Target, a 4'-phosphopantetheinyl transferase domain-containing protein from Frondihabitans: MADVYLIDLDAASAPPEGASTPLDAAERERAGRFRDERDRRRYIAAHIALRELLGEARGCDPASVRILRAPCVVCLEQDHGKPFVDGGPYFNLSRSGRWALIAIADEPVGVDVEEPQDPGRLDAIRADVLAPGETTSGAPGDLLRVWVRKEAQLKASGDGLTRSMASFSVDPRVVDLGLPHGLVGAVWFTSETPATTRVRHR

Starting nanobody, numbered sequentially along the chain: QVQLQESGGGLVQAGGSLRLSCAASGSIGGFSMYTWYRQAPGKQREWVATMNSSGVTSYASSVEGRFTLSRDNAKNTVYLQMNSLKPEDTAVYYCNLYFLMEHYWGQGTQVTVSS

Computed backbone of the complex, before any changes:
């Protein structure tokens, strides 16, 4: 069983930067680097929600959750590895504009969400998304769906730093999510049998 | 931590030219894409141009033939050359970088085209 949470980052009241939040020092530092106040508030809201969900799953105070990152094999100056928590659960976070998608699972998981995209931009990235021989139906949004599915796959494995989307086809085990507001979302698990997934609003 | 800095905006008369720059800090290796968006007061942010990971460029119909993307890989910088500017091009221009499965945004640079 896996739960996927859709969060409206603009509906949450983000506290002033540096106020009593469950965020750790690294999260507060990253929040402080945003120059746009709206982007800062959305980052803070997403990470508060993540910590609350992890705290619920672990039965502990959100502030006590220790979020770690695996070493990055591509960027030696920055730690861009997949975030994790010792002892679980597995989780993954995706943000697009005012929306965040958070997956909590008992196995490695990847999740991605995207707002509707300009068709011209989608056409511009087509060659980067489709593997040789991989096709779409041509319906509006089909390429964005492929993008989101492949992002979820890359995030679950942690290999997104070393694999291009054009090097593999969408895995048939990927689960498309039914999301409101024209959002496109997907979740993917490393197991051969996809876990039952429930979308919740938080 | 990647940071983007846009520059090159300003005030220009209609028919004039500007060149915007988007410089990325840090090491940018592997799969990356640059996109320019713009947002005029009271309007939604709109797509302007994209350079995909292979360096192929594409443009919105409203700017095609007038705007040109290019990049300097040594400087991790993309440029948007804007020619034949119109008052309708007046907006804050934002650079977006997709890199390491994340989107990075600059703070924007103002372009104002007077008639």
């Amino acid at each position: 069983m896996a739960d996927v949470y859709l969060i409206d980052l603009d509906a949450a009241s983000a506290p002033p930067e540096g106020a009593s939040t469950p965020l750790d020092a690294a999260e507060r530092e990253r929040a402080g680097r945003f120059r746009d106040e709206r982007d800062r508030r959305r980052y803070i809201a997403a990470h508060i929600a993540l910590r609350e969900l992890l705290g619920e799953a672990r039965g502990c105070d959100p502030a006590s959750v220790r979020i770690l990152r695996a070493p990055c094999v591509v960027c030696l100056e920055q730690d861009h590895g997949k975030p994790f928590v010792d002892g679980g659960p597995y989780f993954n976070l995706s943000r697009s504009g005012r929306w965040a998608l958070i997956a909590i699972a008992d196995e490695p998981v990847g999740v991605d969400v995207e707002e509707p995209q300009d068709p011209g931009r989608l056409d511009a990235i087509r060659a980067d998304v489709l593997a040789p021989g991989e096709t779409t139906s041509g319906a509006p949004g089909d390429l964005l769906r492929v993008w989101v599915r492949k992002e979820a796959q890359l995030k679950a494995s942690g290999d997104g730093l070393t694999r291009s989307m054009a090097s593999f086809s969408v895995d048939p085990r990927v689960v498309d999510l039914g999301l409101p507001h024209g959002l496109v979302g997907a979740v993917w698990f490393t197991s051969e049998t996809p876990a039952t997934t429930r979308v919740r609003h938080r | 931590q990647v940071q983007l800095q846009e520059s090159g905006g300003g005030l220009v008369q209609a028919g004039g030219s500007l060149r915007l720059s988007c410089a990325a800090s840090g090491s940018i290796g592997g799969f990356s894409m640059y996109t320019w968006y713009r947002q005029a007061p009271g309007k939604q942010r709109e797509w302007v141009a994209t350079m995909n990971s292979s360096g192929v460029t594409s443009y919105a119909s409203s700017v095609e033939g007038r705007f040109t993307l290019s990049r300097d890989n040594a400087k991790n910088t993309v440029y948007l050359q804007m020619n034949s500017l119109k008052p309708e091009d007046t907006a804050v221009y934002y650079c977006n970088l997709y890199f390491l499965m994340e989107h990075y945004w600059g703070q924007g640079t103002q372009v104002t085209v007077s008639s």

The site was largely helical. One stretch of the target supplied Arg121, Ala124, Ile125 and Asp128, and another supplied Trp147, Glu151, Leu154, Lys155 and Leu161, with loop residues such as His80 and Ser164 alongside. The nanobody's CDR1 and CDR2 gathered around Asp128 and Ala124, its framework met Arg121, and CDR3 reached from Trp147 to Leu161.

All structures and binding effects described here were computed, not measured. Each design was made from, and compared with, the best one so far, called the reference. Mutated positions always belong to the nanobody.

## Design 1: positions 58 and 98

Ser58 to Ile with Tyr98 to Phe was predicted to bind far worse than the starting nanobody. Ser58 in CDR2 had rested against target Ala124, while Tyr98 in CDR3 had packed on Trp147 and Glu151 and hydrogen-bonded to the latter. Phe lacks the hydroxyl for that bond, a plausible cost, but the complex could not be modelled reliably and neither mutation was isolated.

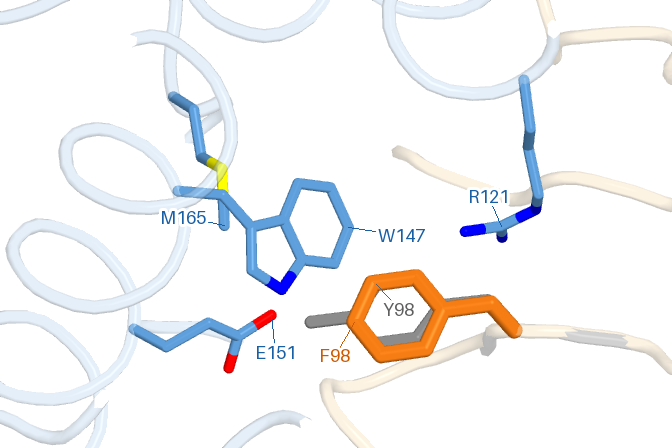
Tyr98 to Phe, overlaid on the reference pose near Trp147 and Glu151, with the old side chain gray, the new one orange and target residues blue. In every panel, a dashed line is a polar contact in that particular model; a bond that most other predictions lack is treated as absent in the text.

## Design 2: positions 98 and 100

Combining Tyr98 to Phe with Leu100 to Gly was expected to reduce affinity sharply. Leu100 had lain against target Val74, His80 and Leu161. The pair removed both that hydrophobic side chain and the hydroxyl facing Glu151, and no dependable pose emerged.

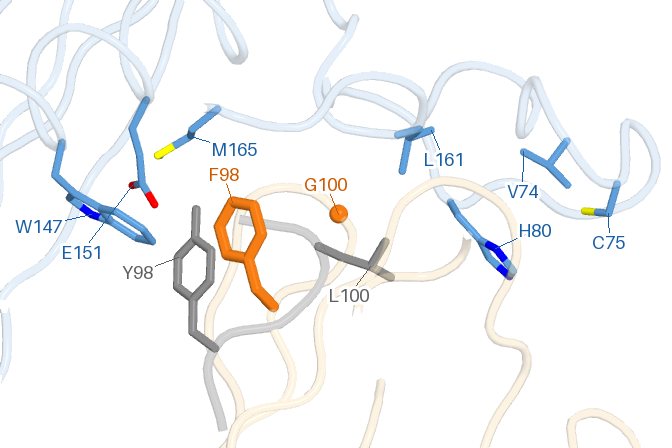
Tyr98 to Phe and Leu100 to Gly, with target Val74, His80, Trp147, Glu151 and Leu161.

## Design 3: positions 98 and 100

Tyr98 to Phe together with Leu100 to Phe was predicted to be strongly deleterious. Position 100 became larger this time, yet the nanobody's placement was again uncertain. The mutation shared by these first designs pointed to the Tyr98 hydroxyl, without proving it responsible.

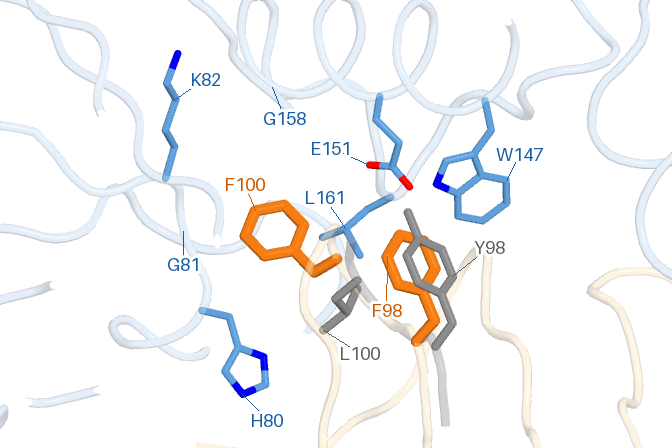
Leu100 to Phe and Tyr98 to Phe, with target His80, Trp147, Glu151 and Leu161.

## Design 4: position 101

Met101 to Thr was predicted to bind much worse. The methionine in CDR3 had packed against target Leu154, Lys155 and Gly160. Threonine is shorter, polar and branched next to the backbone, so it probably could not cover the same surface, although there was no reliable pose to check.

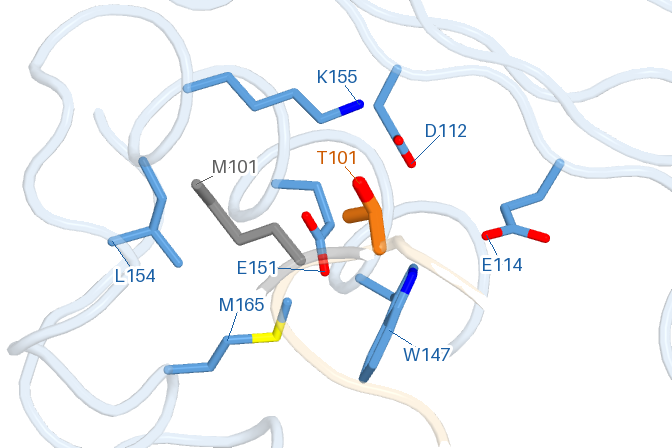
Met101 to Thr, overlaid on the reference pose near target Glu151, Leu154 and Lys155.

## Design 5: position 100

Leu100 to Ala was expected to enhance affinity greatly, and this design became the reference. Alanine gave up the leucine's contacts with target Val74 and His80 but still packed on Leu161. Those lost contacts were evidently dispensable, though the contacts did not explain the gain.

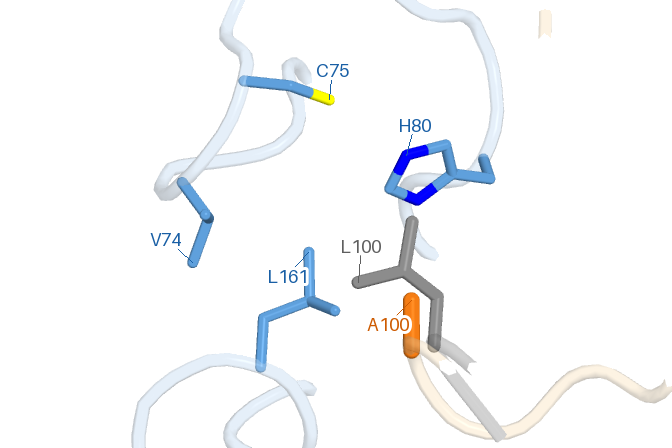
Leu100 to Ala, with target Val74, Cys75, His80 and Leu161.

## Design 6: position 100

With Ala100 to Gly, the nanobody was predicted to bind worse, so alanine stayed. Glycine only grazed target Leu161. The methyl group probably supplied useful hydrophobic contact, and glycine may also have loosened CDR3.

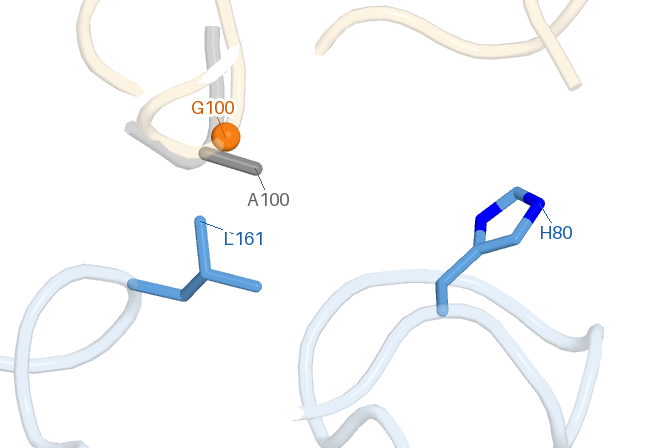
Ala100 to Gly, with target His80 and Leu161.

## Design 7: positions 52 and 99

Asn52 to Arg plus Phe99 to Val was predicted to be highly deleterious. Asn52 in CDR2 had sat against target Asp128, while Phe99 in CDR3 had only brushed His80 and Leu161. Arginine complements aspartate in charge, but no convincing pose resulted. It may have been too long for the space, or Phe99 may have supported the loop's shape.

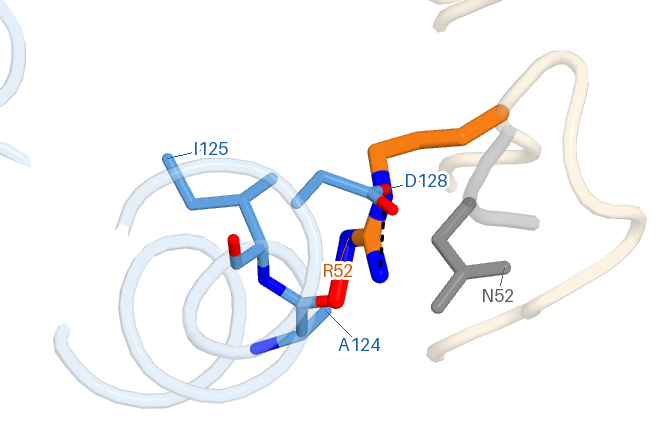
Asn52 to Arg, with target Ala124, Ile125 and Asp128.

## Design 8: positions 53 and 98

A design carrying Ser53 to Arg and Tyr98 to Trp was expected to reduce affinity substantially. Ser53 had hydrogen-bonded to target Asp128 through both backbone and side chain, and Tyr98 to Glu151. Both replacements were bulkier and lacked the hydroxyl, so either could have disturbed a close polar fit. The binding mode was left unresolved.

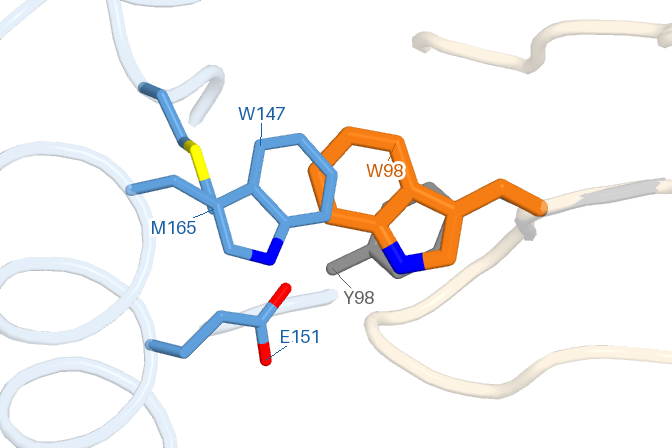
Tyr98 to Trp, overlaid on the reference pose near target Trp147, Glu151 and Met165.

## Design 9: positions 98 and 100

Tyr98 to Gly with Ala100 to Val was predicted to bind far worse. Glycine removed the whole side chain that had met target Trp147 and Glu151, while valine added a branch beside Leu161. The missing tyrosine seemed the likelier cause, but no trustworthy pose was available to separate the effects.

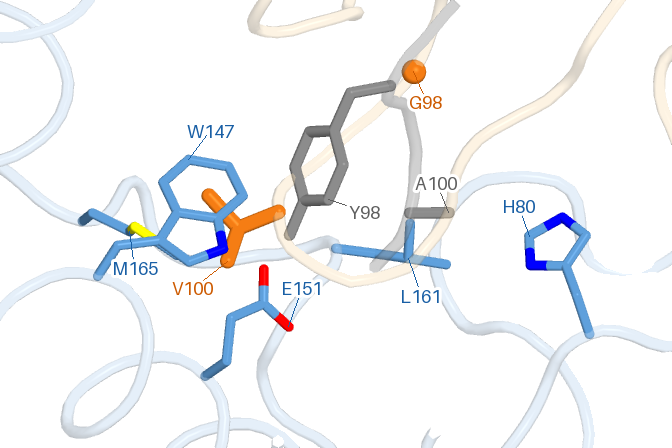
Ala100 to Val and Tyr98 to Gly, overlaid on the reference pose near target Trp147, Glu151 and Leu161.

## Design 10: positions 31 and 101

Phe31 to Tyr and Met101 to Leu were together predicted to be beneficial, and both entered the reference. In CDR1, Tyr31 kept the phenylalanine's packing on target Asp128 and Ser164, reached Met165 and added a hydrogen bond to the Asp128 backbone. Leu101 retained hydrophobic contact with Leu154 and Lys155, though not Gly160 in this model. The new bond offered a plausible explanation, but the credit belonged to the pair.

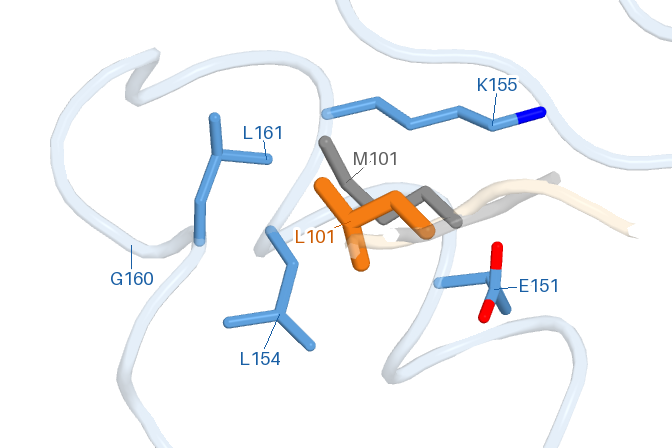
Met101 to Leu, with target Leu154, Lys155, Gly160 and Leu161.

## Design 11: position 58

Ser58 to Phe was expected to reduce affinity severely. The small serine had lain against target Ala124, and the mutant could not be placed with confidence. A large, wholly nonpolar ring may have suited this spot poorly.

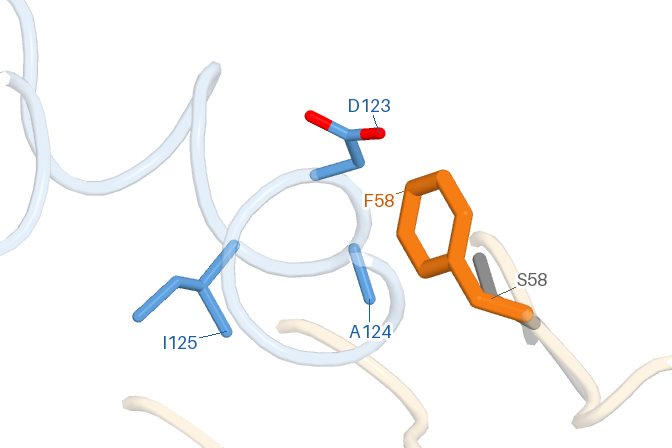
Ser58 to Phe, overlaid on the reference pose near target Asp123, Ala124 and Ile125.

## Design 12: positions 33 and 103

The nanobody with Met33 to Ile and His103 to Asn was predicted to bind better and became the reference. Ile33 in CDR1 packed on target Ile125, Asp128 and Trp147, as methionine had. His103 in CDR3 had been in marginal contact with Glu114, Arg121 and Trp147, and Asn103 made no persistent contact. A less flexible hydrophobic side chain at 33 may have helped, but the contacts did not show which mutation mattered.

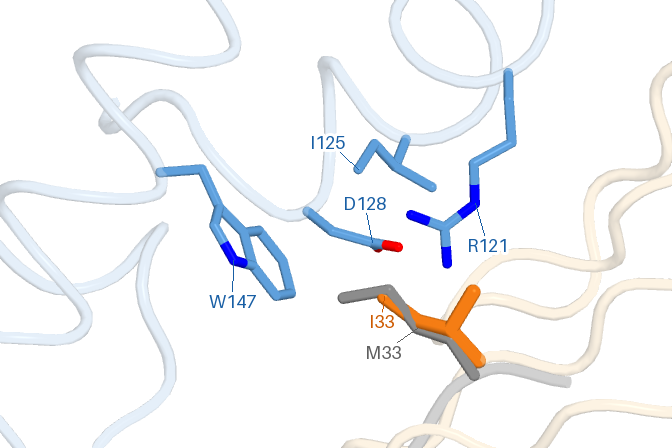
Met33 to Ile, with target Arg121, Ile125, Asp128 and Trp147.

## Design 13: positions 53 and 58

Ser53 to Ala with Ser58 to His was predicted to be neutral, leaving the reference unchanged. Ala53 lost the side-chain hydrogen bond to target Asp128 but kept the backbone one. His58 still packed on Ala124, so size alone was unlikely to explain the phenylalanine result. Elsewhere, Leu101 gained contact with target Leu161, and nanobody Arg45 no longer lay close to the like-charged target Arg38. Small gains and losses may have cancelled.

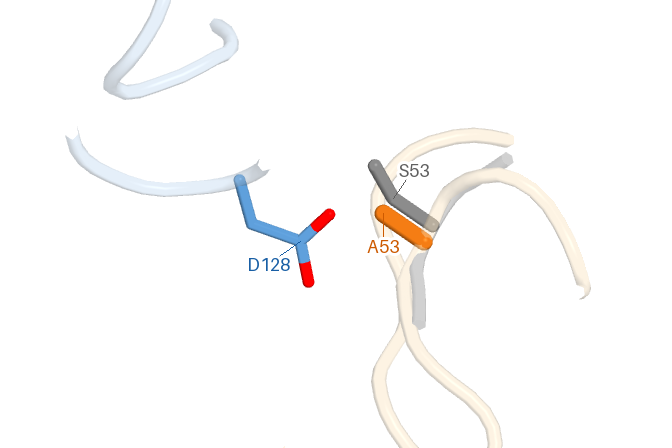
Ser53 to Ala, with target Asp128.

## Design 14: positions 31 and 100

Tyr31 to Gln and Ala100 to Leu were expected to leave affinity about the same, and were not kept. Gln31 touched only target Ser164, losing Met165 and the packing and hydrogen bond at Asp128. Nanobody Asn52 also lost contact with Asp128. Leu100 packed on Leu161, as alanine had. The contacts did not explain why these losses, and the return of leucine, cost so little in this background.

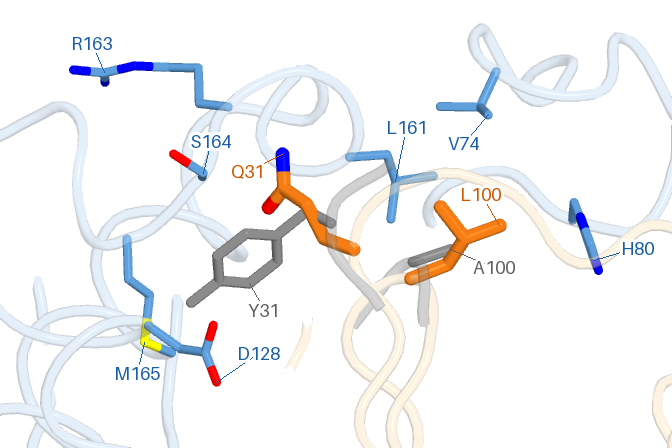
Tyr31 to Gln and Ala100 to Leu, with target Asp128, Leu161, Ser164 and Met165.

## Design 15: positions 31 and 58

Pairing Tyr31 to Thr with Ser58 to Ile was predicted to be deleterious. Thr31 scarcely reached target Ser164 and lost the tyrosine's other contacts, while Leu101 came away from Lys155. Ile58 packed on Asp123 as well as Ala124, Asn52 gained a hydrogen bond to the Ala124 backbone, and nanobody Arg45 was no longer near target Arg38. The lost packing may have outweighed these changes, though neither mutation could be singled out.

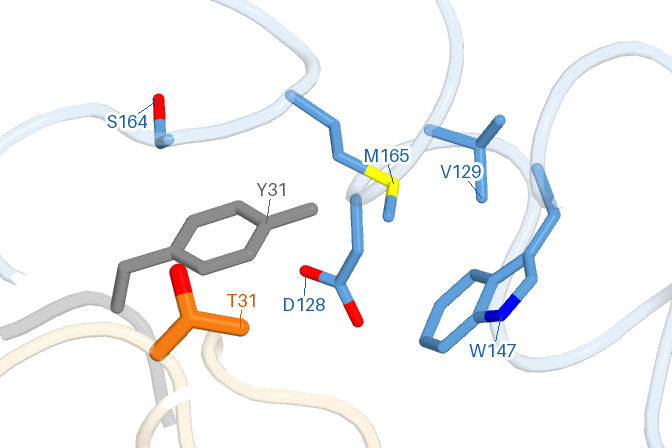
Tyr31 to Thr, with target Asp128, Ser164 and Met165.

## Design 16: positions 52 and 98

Asn52 to Lys with Tyr98 to Gly was predicted to bind much worse. A long, positive side chain replaced the asparagine beside target Asp128, and the ring and hydroxyl facing Trp147 and Glu151 were removed. As with every earlier replacement of Tyr98, no credible pose was found, so the lysine's own effect remained unknown.

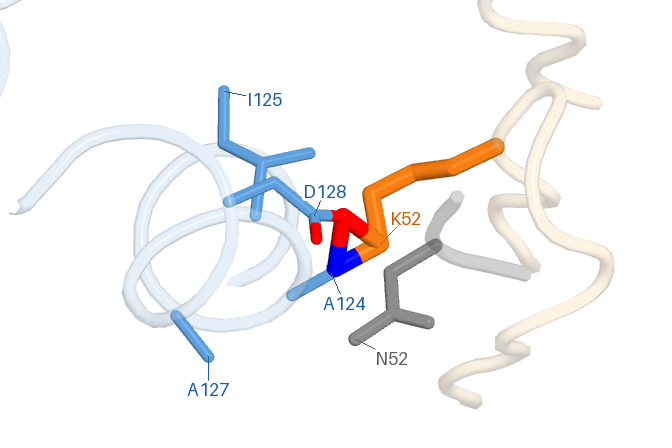
Asn52 to Lys, with target Ala124, Ile125, Ala127 and Asp128.

## Design 17: position 100

Ala100 to Met was predicted to be neutral, and alanine was retained. Methionine packed on target Val74 as well as Leu161, and nanobody Leu101 also picked up Leu161. The position could therefore accept a longer side chain, but the extra contact brought no computed advantage.

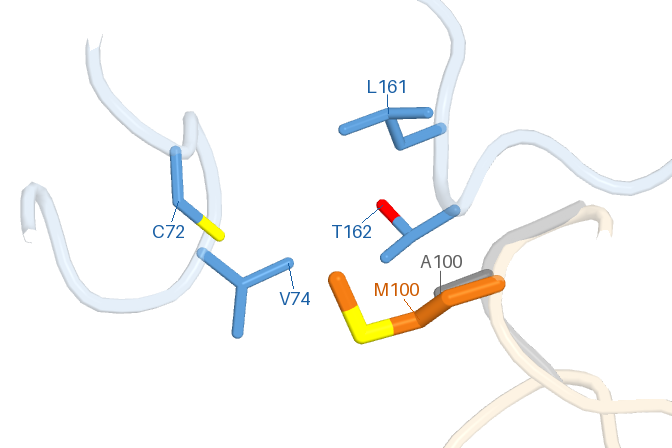
Ala100 to Met, with target Cys72, Val74, Leu161 and Thr162.

## The final design and the target's preferences

The best overall was design 12: QVQLQESGGGLVQAGGSLRLSCAASGSIGGYSIYTWYRQAPGKQREWVATMNSSGVTSYASSVEGRFTLSRDNAKNTVYLQMNSLKPEDTAVYYCNLYFALENYWGQGTQVTVSS

It carried Phe31 to Tyr, Met33 to Ile, Leu100 to Ala, Met101 to Leu and His103 to Asn. Its interface was modelled with confidence, and it was predicted to bind far better than the starting nanobody.

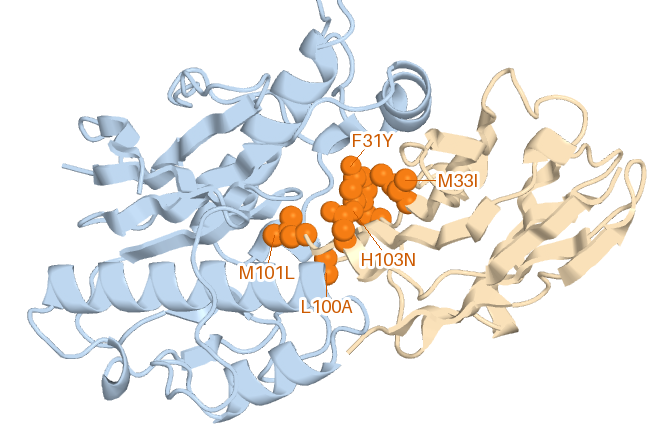
The whole final complex, with the target pale blue, the nanobody pale orange and side chains that differ from the start as orange spheres.

The predictions favored keeping nanobody Tyr98, with its ring against target Trp147 and its hydroxyl bonded to Glu151. Every design that replaced it fared far worse, although each carried a second mutation. They also favored hydrophobic side chains nearby: Leu at 101 against Leu154 and Lys155, Ile at 33 against Ile125 and Trp147, and Ala at 100 against Leu161. Met was about as good at 100.

Around target Asp128, the favored arrangement was Tyr31 bonding to the backbone, with compact Asn52 and Ser53 alongside and Ser58 on Ala124. Gln31, Ala53 and His58 were tolerated within paired mutations. Nanobody Thr35 and Trp47 met target Arg121 in both the starting and final models, but were never varied.

The clearest things to avoid, according to the predictions, were Thr at 101, Phe at 58 and Gly at 100. Long, positive side chains at 52 or 53 appeared only in paired mutations that fared badly, so the negative charge of Asp128 was not reason enough to add them.